User: What surface does the binder cover on this target, an ABC transporter permease from the Bacillus cereus group?

Target sequence: MEHEEYFHIHSNQKSNSLPREKPMSIESKHDCLEEVNPKIPFCCTVNVPHGFQYVPNETHKIAYNLDCISVVEEKCRKIIQVDGCGPVEVTLNLLKVVGCIPYITNATVEGQCGSNCECNPHGKHSISVCCSGSICVNNVLKCSIECLPHYEIDCHHVVISDFTVKQLQEQGCQMLRFTGIIEFKHIPHG

Starting minibinder: MEEQKQYAFKYGGKTLYFDDFGGDEVSPEEMILLIALAFALFFNNDDDDDFDDDDFEIVEYYR

Backbone model:
């Protein structure tokens, strides 16, 4: 079965090229196992103060900061079959984003505080409950054999989608769970 | 209020981005509150309170 090999001889046409591979310099590079995934889910839960109820028709806001993430480049190797040459190792360039995105979001709750509330004894009081968290990011945004384009992260490259607030009840405590997806968009030029 | 706008608040070299979800209108008070809480939670209040500032700005973006 194996015969020779060695591989690495150029134009092995396809004769039984060996499979291969694990070429040697694996220690300096890793195999390309990561997939491009620009979408990161997040989730945050907060208790609702006793005596208050969630008001779902009000706007929810989310604030976040992008100063603690960085765009980095990594390299990985992949073996591909090239006509006339057999298996060839190529190095792929990975554009990654790494770091953390701190965020805070809110929901409106309202309550009457019973007859003891002095802020508005004849009506309801609305307050915001806030939930904060941090999204850990270690994701590949682009993979290319050629040089990677310059990419900087700003507001045009970040979108939050699928934002949802659900009311939960657990052991007599009312809670709100915020979920969403933060997505990095790749702009075509650059 | 019409298309989906995104806002950024810039102050002291820091930037906060904001999105709104649900609801029919933007509430200025909730925005200011969230800015204050986010600033307190994400950025240290360092130092000197010699800001003089006015040098913050709010920028709108569209998607």
């Amino acid at each position: 079965m194996e015969h020779e090999e060695y591989f690495h001889i150029h134009s092995n046409q396809k004769s039984n090229s060996l499979p291969r591979e694990k070429p040697m310099s694996i220690e300096s590079k890793h195999d390309c196992l990561e997939e491009v995934n620009p979408k990161i889910p997040f989730c945050c839960t907060v208790n609702v103060p006793h005596g208050f109820q969630y008001v779902p028709n009000e706007t929810h806001k989310i604030a976040y900061n992008l100063d603690c993430i960085s765009v980095v480049e990594e390299k990985c190797r992949k073996i591909i079959q090239v006509d006339g040459c057999g298996p060839v190792e190529v190095t792929l360039n990975l554009l990654k984003v790494v770091g953390c995105i701190p965020y805070i979001t809110n929901a409106t709750v309202e309550g009457q505080c019973g007859s003891n509330c002095e802020c508005n004894p004849h009506g309801k009081h609305s307050i915001s409950v806030c939930c904060s968290g941090s999204i850990c990011v270690n994701n590949v945004l682009k993979c290319s054999i050629e040089c990677l384009p310059h990419y900087e992260i700003d507001c045009h490259h970040v979108v939050i989608s699928d934002f949802t607030v659900k009311q939960l009840q657990e052991q007599g405590c009312q809670m709100l769970r915020f979920t969403g997806i933060i997505e990095f968009k790749h702009i075509p030029h650059g | 209020m019409e298309e989906q706008k995104q806002y950024a608040f810039k102050y002291g070299g820091k930037t906060l981005y904001f999105d709104d979800f649900g609801g029919d209108e933007v509430s200025p008070e909730e925005m200011i509150l969230l800015i204050a809480l986010a600033f307190a939670l994400f950025f240290n209040n360092d130092d000197d309170d010699d800001f003089d500032d006015d040098d913050f700005e709010i920028v709108e973006y569209y998607r």

Model: The site spans the target's strand from His60 to Tyr64, its flanking loops, strand residues Pro102 to Asn106, and a patch from Cys155 to Phe163. All structures and binding outcomes here are computed, not measured. The starting binder, our initial working design, has no reliably predicted placement.

User: Is the Tyr17→Glu/Ala38→Gly/Tyr61→Ile variant a stronger binder?

Model: No, it is predicted to be weaker, so the start stays. The swaps remove aromatic rings from the binder's second and third strands and put flexible glycine in its helix. Neither version docks convincingly, so contacts cannot explain the drop.

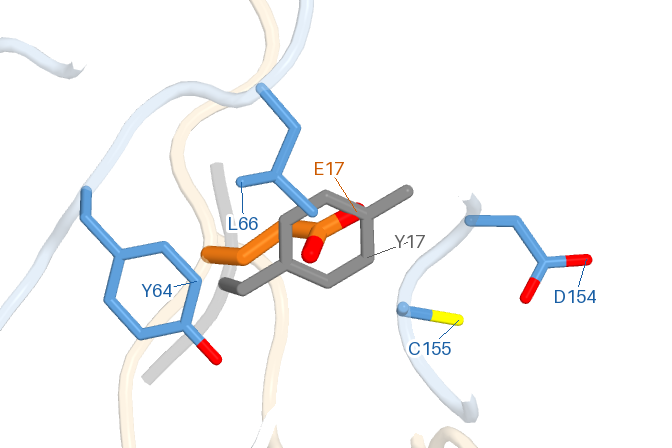
Tyr17→Glu near target Tyr64, Leu66 and Cys155, with the old side chain gray, the new orange and target residues blue. These views use one predicted model apiece and draw its polar contacts as dashes; the description keeps to bonds found in a majority of the models.

User: For round two, I'm thinking about Phe43→Ser/Tyr62→Leu. Worth it?

Model: Probably not; binding is predicted to fall. The binder's helix and third strand each lose a ring, and there is still no dependable complex to interpret. We keep the start.

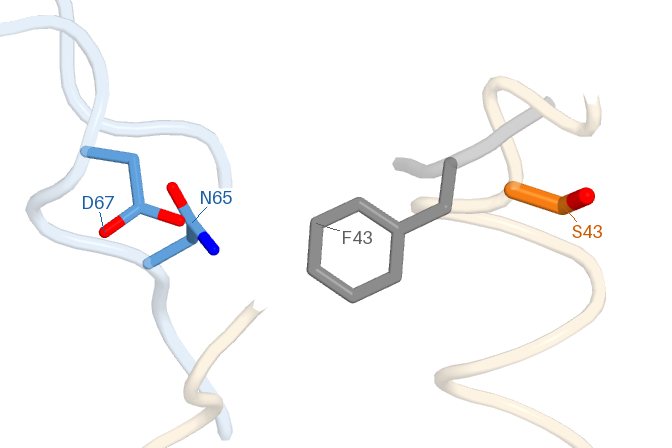
Phe43→Ser near target Asn65 and Asp67.

User: Tell me if Phe21→Gln/Leu34→Phe/Phe43→Tyr compromises binding.

Model: It doesn't; predicted binding strengthens greatly, and this becomes the working design. A defined complex appears. Gln21, on the binder's second strand, pairs backbones with target His60 and rests against Phe163. From the helix, Phe34's broad ring covers target Lys61 to Ala63 and Ile104 to Asn106, while Tyr43 hydrogen-bonds to target Asp67, which phenylalanine's side chain cannot do. The three share the credit.

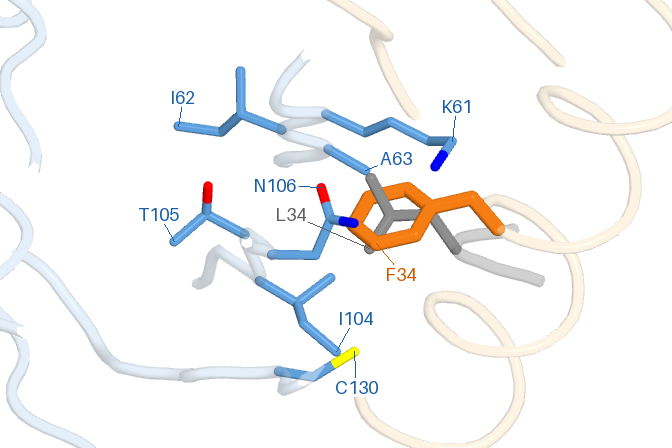
Leu34→Phe among target Lys61 to Ala63 and Ile104 to Asn106.

User: What would you expect Gly22→Asp/Arg63→Gly to do to binding?

Model: Probably weaken it sharply, so both are dropped. The binder's loop Gly22 had a backbone hydrogen bond to target Thr59, and its third-strand Arg63 bonded to target Val158's backbone and lay against Val159. Now the docking turns uncertain. The loop may need glycine's flexibility, or position 63 may need a side chain.

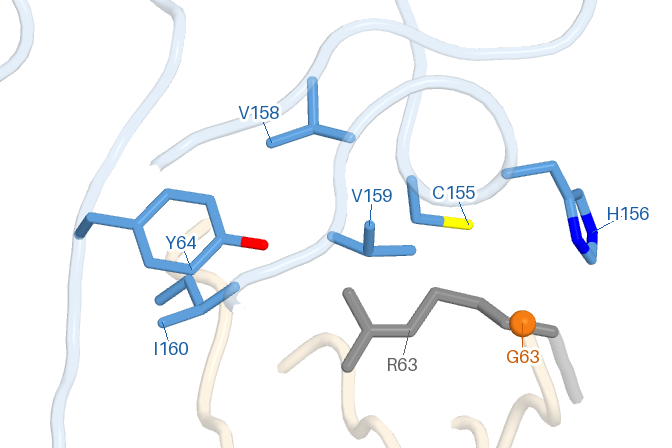
Arg63→Gly near target His156, Val158 and Val159.

User: Is Asp20→Ala/Leu41→His bad news for binding?

Model: No, the prediction is good news, and both join the working design. On the binder's second strand, Asp20 only grazed target Thr59 and His60, whereas Ala20 sits against Lys61. In the helix, His41 keeps leucine's contact with target Ile104 and adds Ser132, plausibly suiting a partly polar spot. Binder Gly23 also gains a backbone bond to target Asn57, though a few other contacts go.

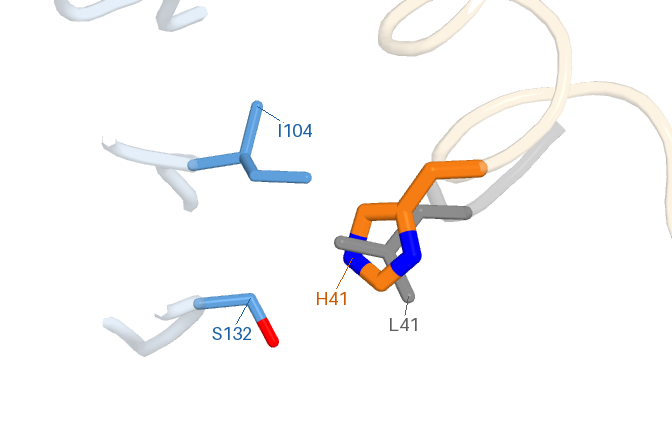
Leu41→His beside target Ile104 and Ser132.

User: Does Asp19→Leu/Asp24→Glu make a stronger binder?

Model: No, it is modelled to bind about as well, so neither is kept. Binder Leu19 retains the strand's backbone pairing with target Ile62 and adds nonpolar contact with Ile62, Ile160 and Phe163. The loop's Glu24 holds target Thr59 through its backbone, as aspartate did. Losses elsewhere, including binder Tyr43's bond to target Asn65, may offset the added packing.

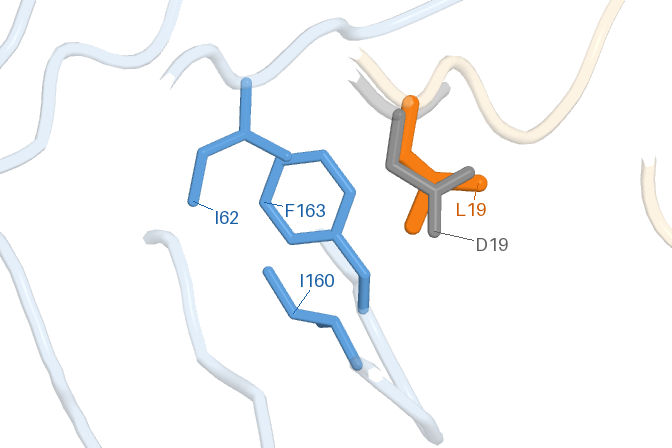
Asp19→Leu beside target Ile62, Ile160 and Phe163.

User: Would Gly23→Ala/Phe34→Gly be worth it?

Model: Probably not; a steep fall in binding is predicted, and we discard it. Binder Gly23 bonded to target Asn57, and Phe34 bridged two target strands; now no placement is trustworthy. Stripping that ring from the helix is the likelier cause, though the stiffer loop may contribute.

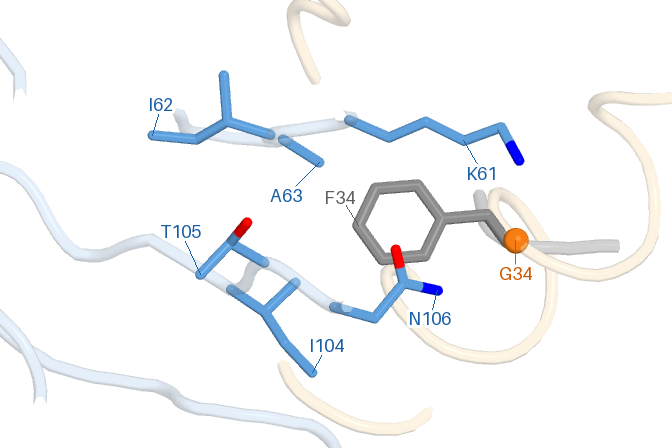
Phe34→Gly beside target Lys61 to Ala63 and Ile104 to Asn106.

User: Tell me whether Asp19→Gln/Gln21→Glu hurts binding.

Model: No, predicted binding is intact but no better, so the working design stands. Both binder residues keep their backbone pairing. Gln19 adds a hydrogen bond to target Ile160's backbone, and Glu21 still contacts target His60 and Phe163. Against that, binder Gly22 and Gly23 lose their bonds, and binder Glu30 comes near the like-charged target Glu58.

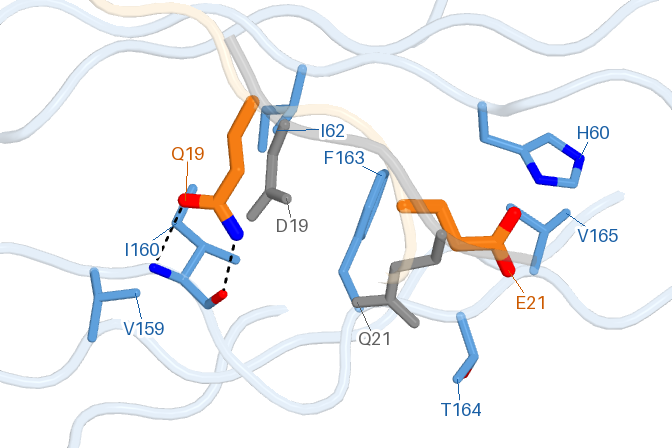
Gln21→Glu and Asp19→Gln near target His60, Ile62, Ile160 and Phe163.

User: What should Tyr17→Asn/Asp19→Gln/Phe42→Leu do to binding, if anything?

Model: Probably weaken it a great deal, so it is set aside. The binder's Tyr17 paired backbones with target Tyr64 and packed against Tyr64, Leu66 and Cys155; Asn17 merely brushes Asn65. The second strand slips by two residues, with Gln19 leaving target Ile62 to take Tyr17's place. In the helix, Leu42 touches target Pro102 to Ile104 as phenylalanine did. That suggests Tyr17's ring helps hold the strand in register.

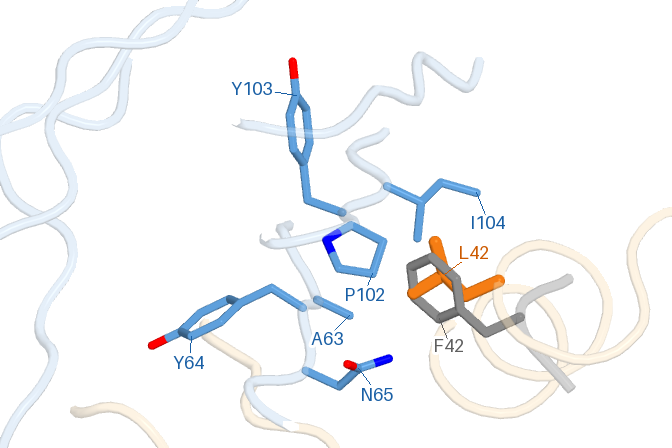
Phe42→Leu beside target Pro102, Tyr103 and Ile104.

User: Does Val26→Trp/Arg63→Leu spell trouble?

Model: Yes, predicted binding is much worse, and the pair is dropped. Like valine, the binder's loop Trp26 contacts target Lys61, but binder Phe18 and Ala20 lose that lysine, hinting at crowding. Binder Leu63 gives up arginine's bond to target Val158, keeps Val159 and adds His156. This round cannot separate the two effects.

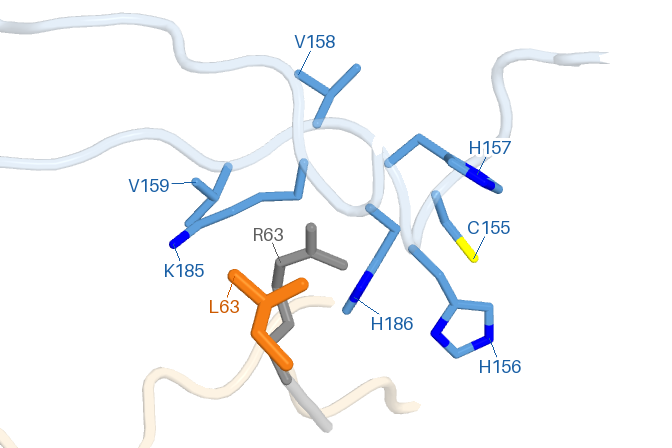
Arg63→Leu near target His156, Val158 and Val159.

User: Is the Asp19→Leu/Arg63→Leu variant stronger?

Model: Yes, it is predicted to be stronger and becomes the working design. Binder Leu19 keeps its backbone pairing and packs on target Ile62 and Ile160, a greasy patch better matched by leucine than aspartate. Binder Leu63 again trades the Val158 bond for packing on target His156 alongside Val159. Neither swap has been tried alone, but the result points to Trp26 as the previous round's problem.

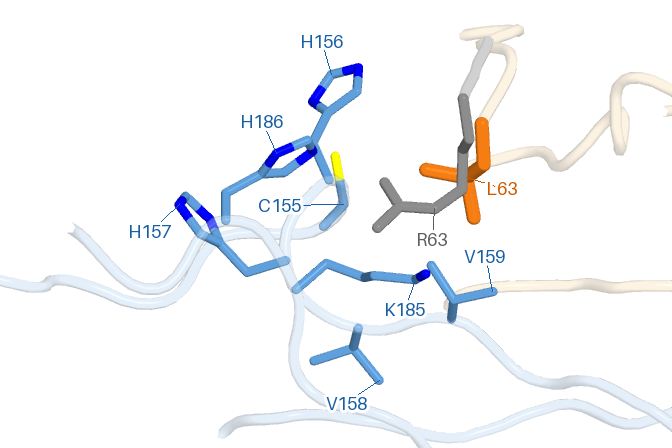
Arg63→Leu beside target His156 and Val159.

User: I'm considering Lys14→Arg/Thr15→Ile/Phe56→Ile. Worth it?

Model: Not for binding; no change is expected, so we leave them out. Binder positions 14, in the second strand, and 56, in a loop, make no lasting target contact either way. Position 15 only skims target Tyr64 and Asn65 with either side chain.

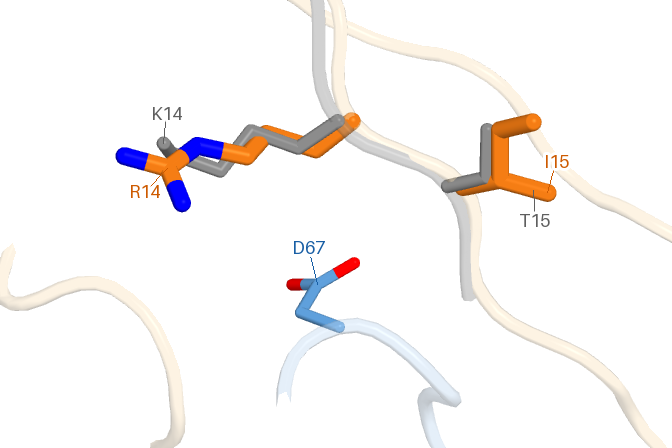
Thr15→Ile and Lys14→Arg with target Asp67.

User: Tell me if Thr15→Tyr/Ala20→His compromises binding.

Model: Yes, the predictions say it does, so the working design stays. Binder Tyr15 hardly reaches target Asn65, while His20 packs on target Lys61, which Ala20 by now only grazes. These contacts don't explain the decline.

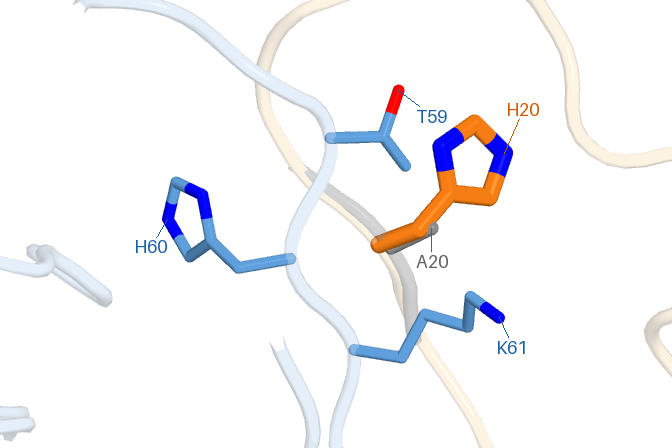
Ala20→His near target Thr59, His60 and Lys61.

User: What do you expect from Gln21→His/Ala38→Lys?

Model: Probably far weaker binding, so neither is adopted. Binder Gln21 held target His60 and Phe163, and helix residue Ala38 lightly touched target Ala63 and Ile104. The variant has no credible docking. A long, charged lysine may not fit that nonpolar spot, although His21 could also be responsible.

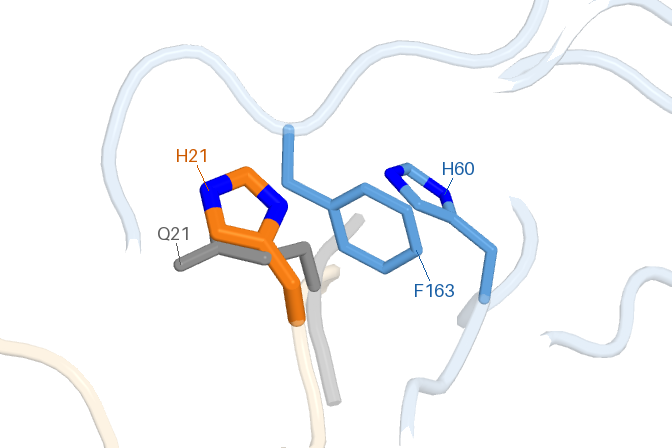
Gln21→His beside target His60 and Phe163.

User: Is Gln21→Glu/Phe42→Leu bad news?

Model: No, it is predicted to be neither good nor bad, and the working design is unchanged. Binder Glu21 reproduces glutamine's contacts. Leu42 keeps target Pro102 to Ile104 but loses Ala63 and Tyr64, perhaps balanced by new hydrogen bonds from binder His41 to target Ser132 and binder Tyr43 to target Asn65. This further implicates Asn17 in round nine's slip.

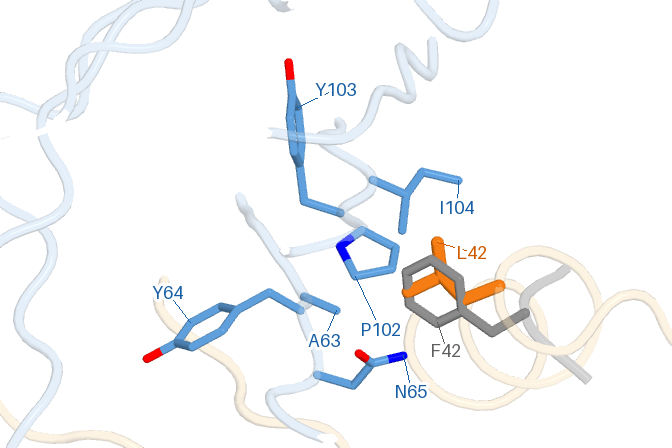
Phe42→Leu near target Ala63, Tyr64 and Pro102 to Ile104.

User: Which design is best overall, and what does this target want?

Model: Round eleven's design, predicted to bind far better than the start through a confidently modelled interface. It carries Asp19→Leu/Asp20→Ala/Phe21→Gln/Leu34→Phe/Leu41→His/Phe43→Tyr/Arg63→Leu.

Final sequence: MEEQKQYAFKYGGKTLYFLAQGGDEVSPEEMILFIALAFAHFYNNDDDDDFDDDDFEIVEYYL

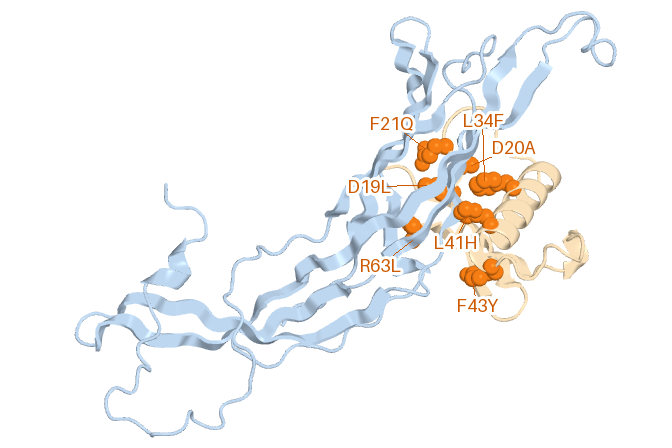
The final complex, target pale blue and binder pale orange, with side chains that differ from the start as orange spheres.

The predictions favor a binder strand that pairs with target His60, Ile62 and Tyr64, using an aromatic residue at binder position 17, leucine at 19, and glutamine or glutamate at 21, followed by a glycine-rich loop. They favor a helix with a broad ring at 34 across two target strands, histidine at 41 by target Ser132, a sizeable nonpolar residue at 42, and tyrosine at 43 for target Asp67. Leucine at binder position 63 suits target His156 and Val159.

Swaps were always combined, so the warnings are inferences: avoid shrinking binder Tyr17 or Phe34, replacing its loop glycines, stripping the side chain from 63, or adding bulk at 26 or 38.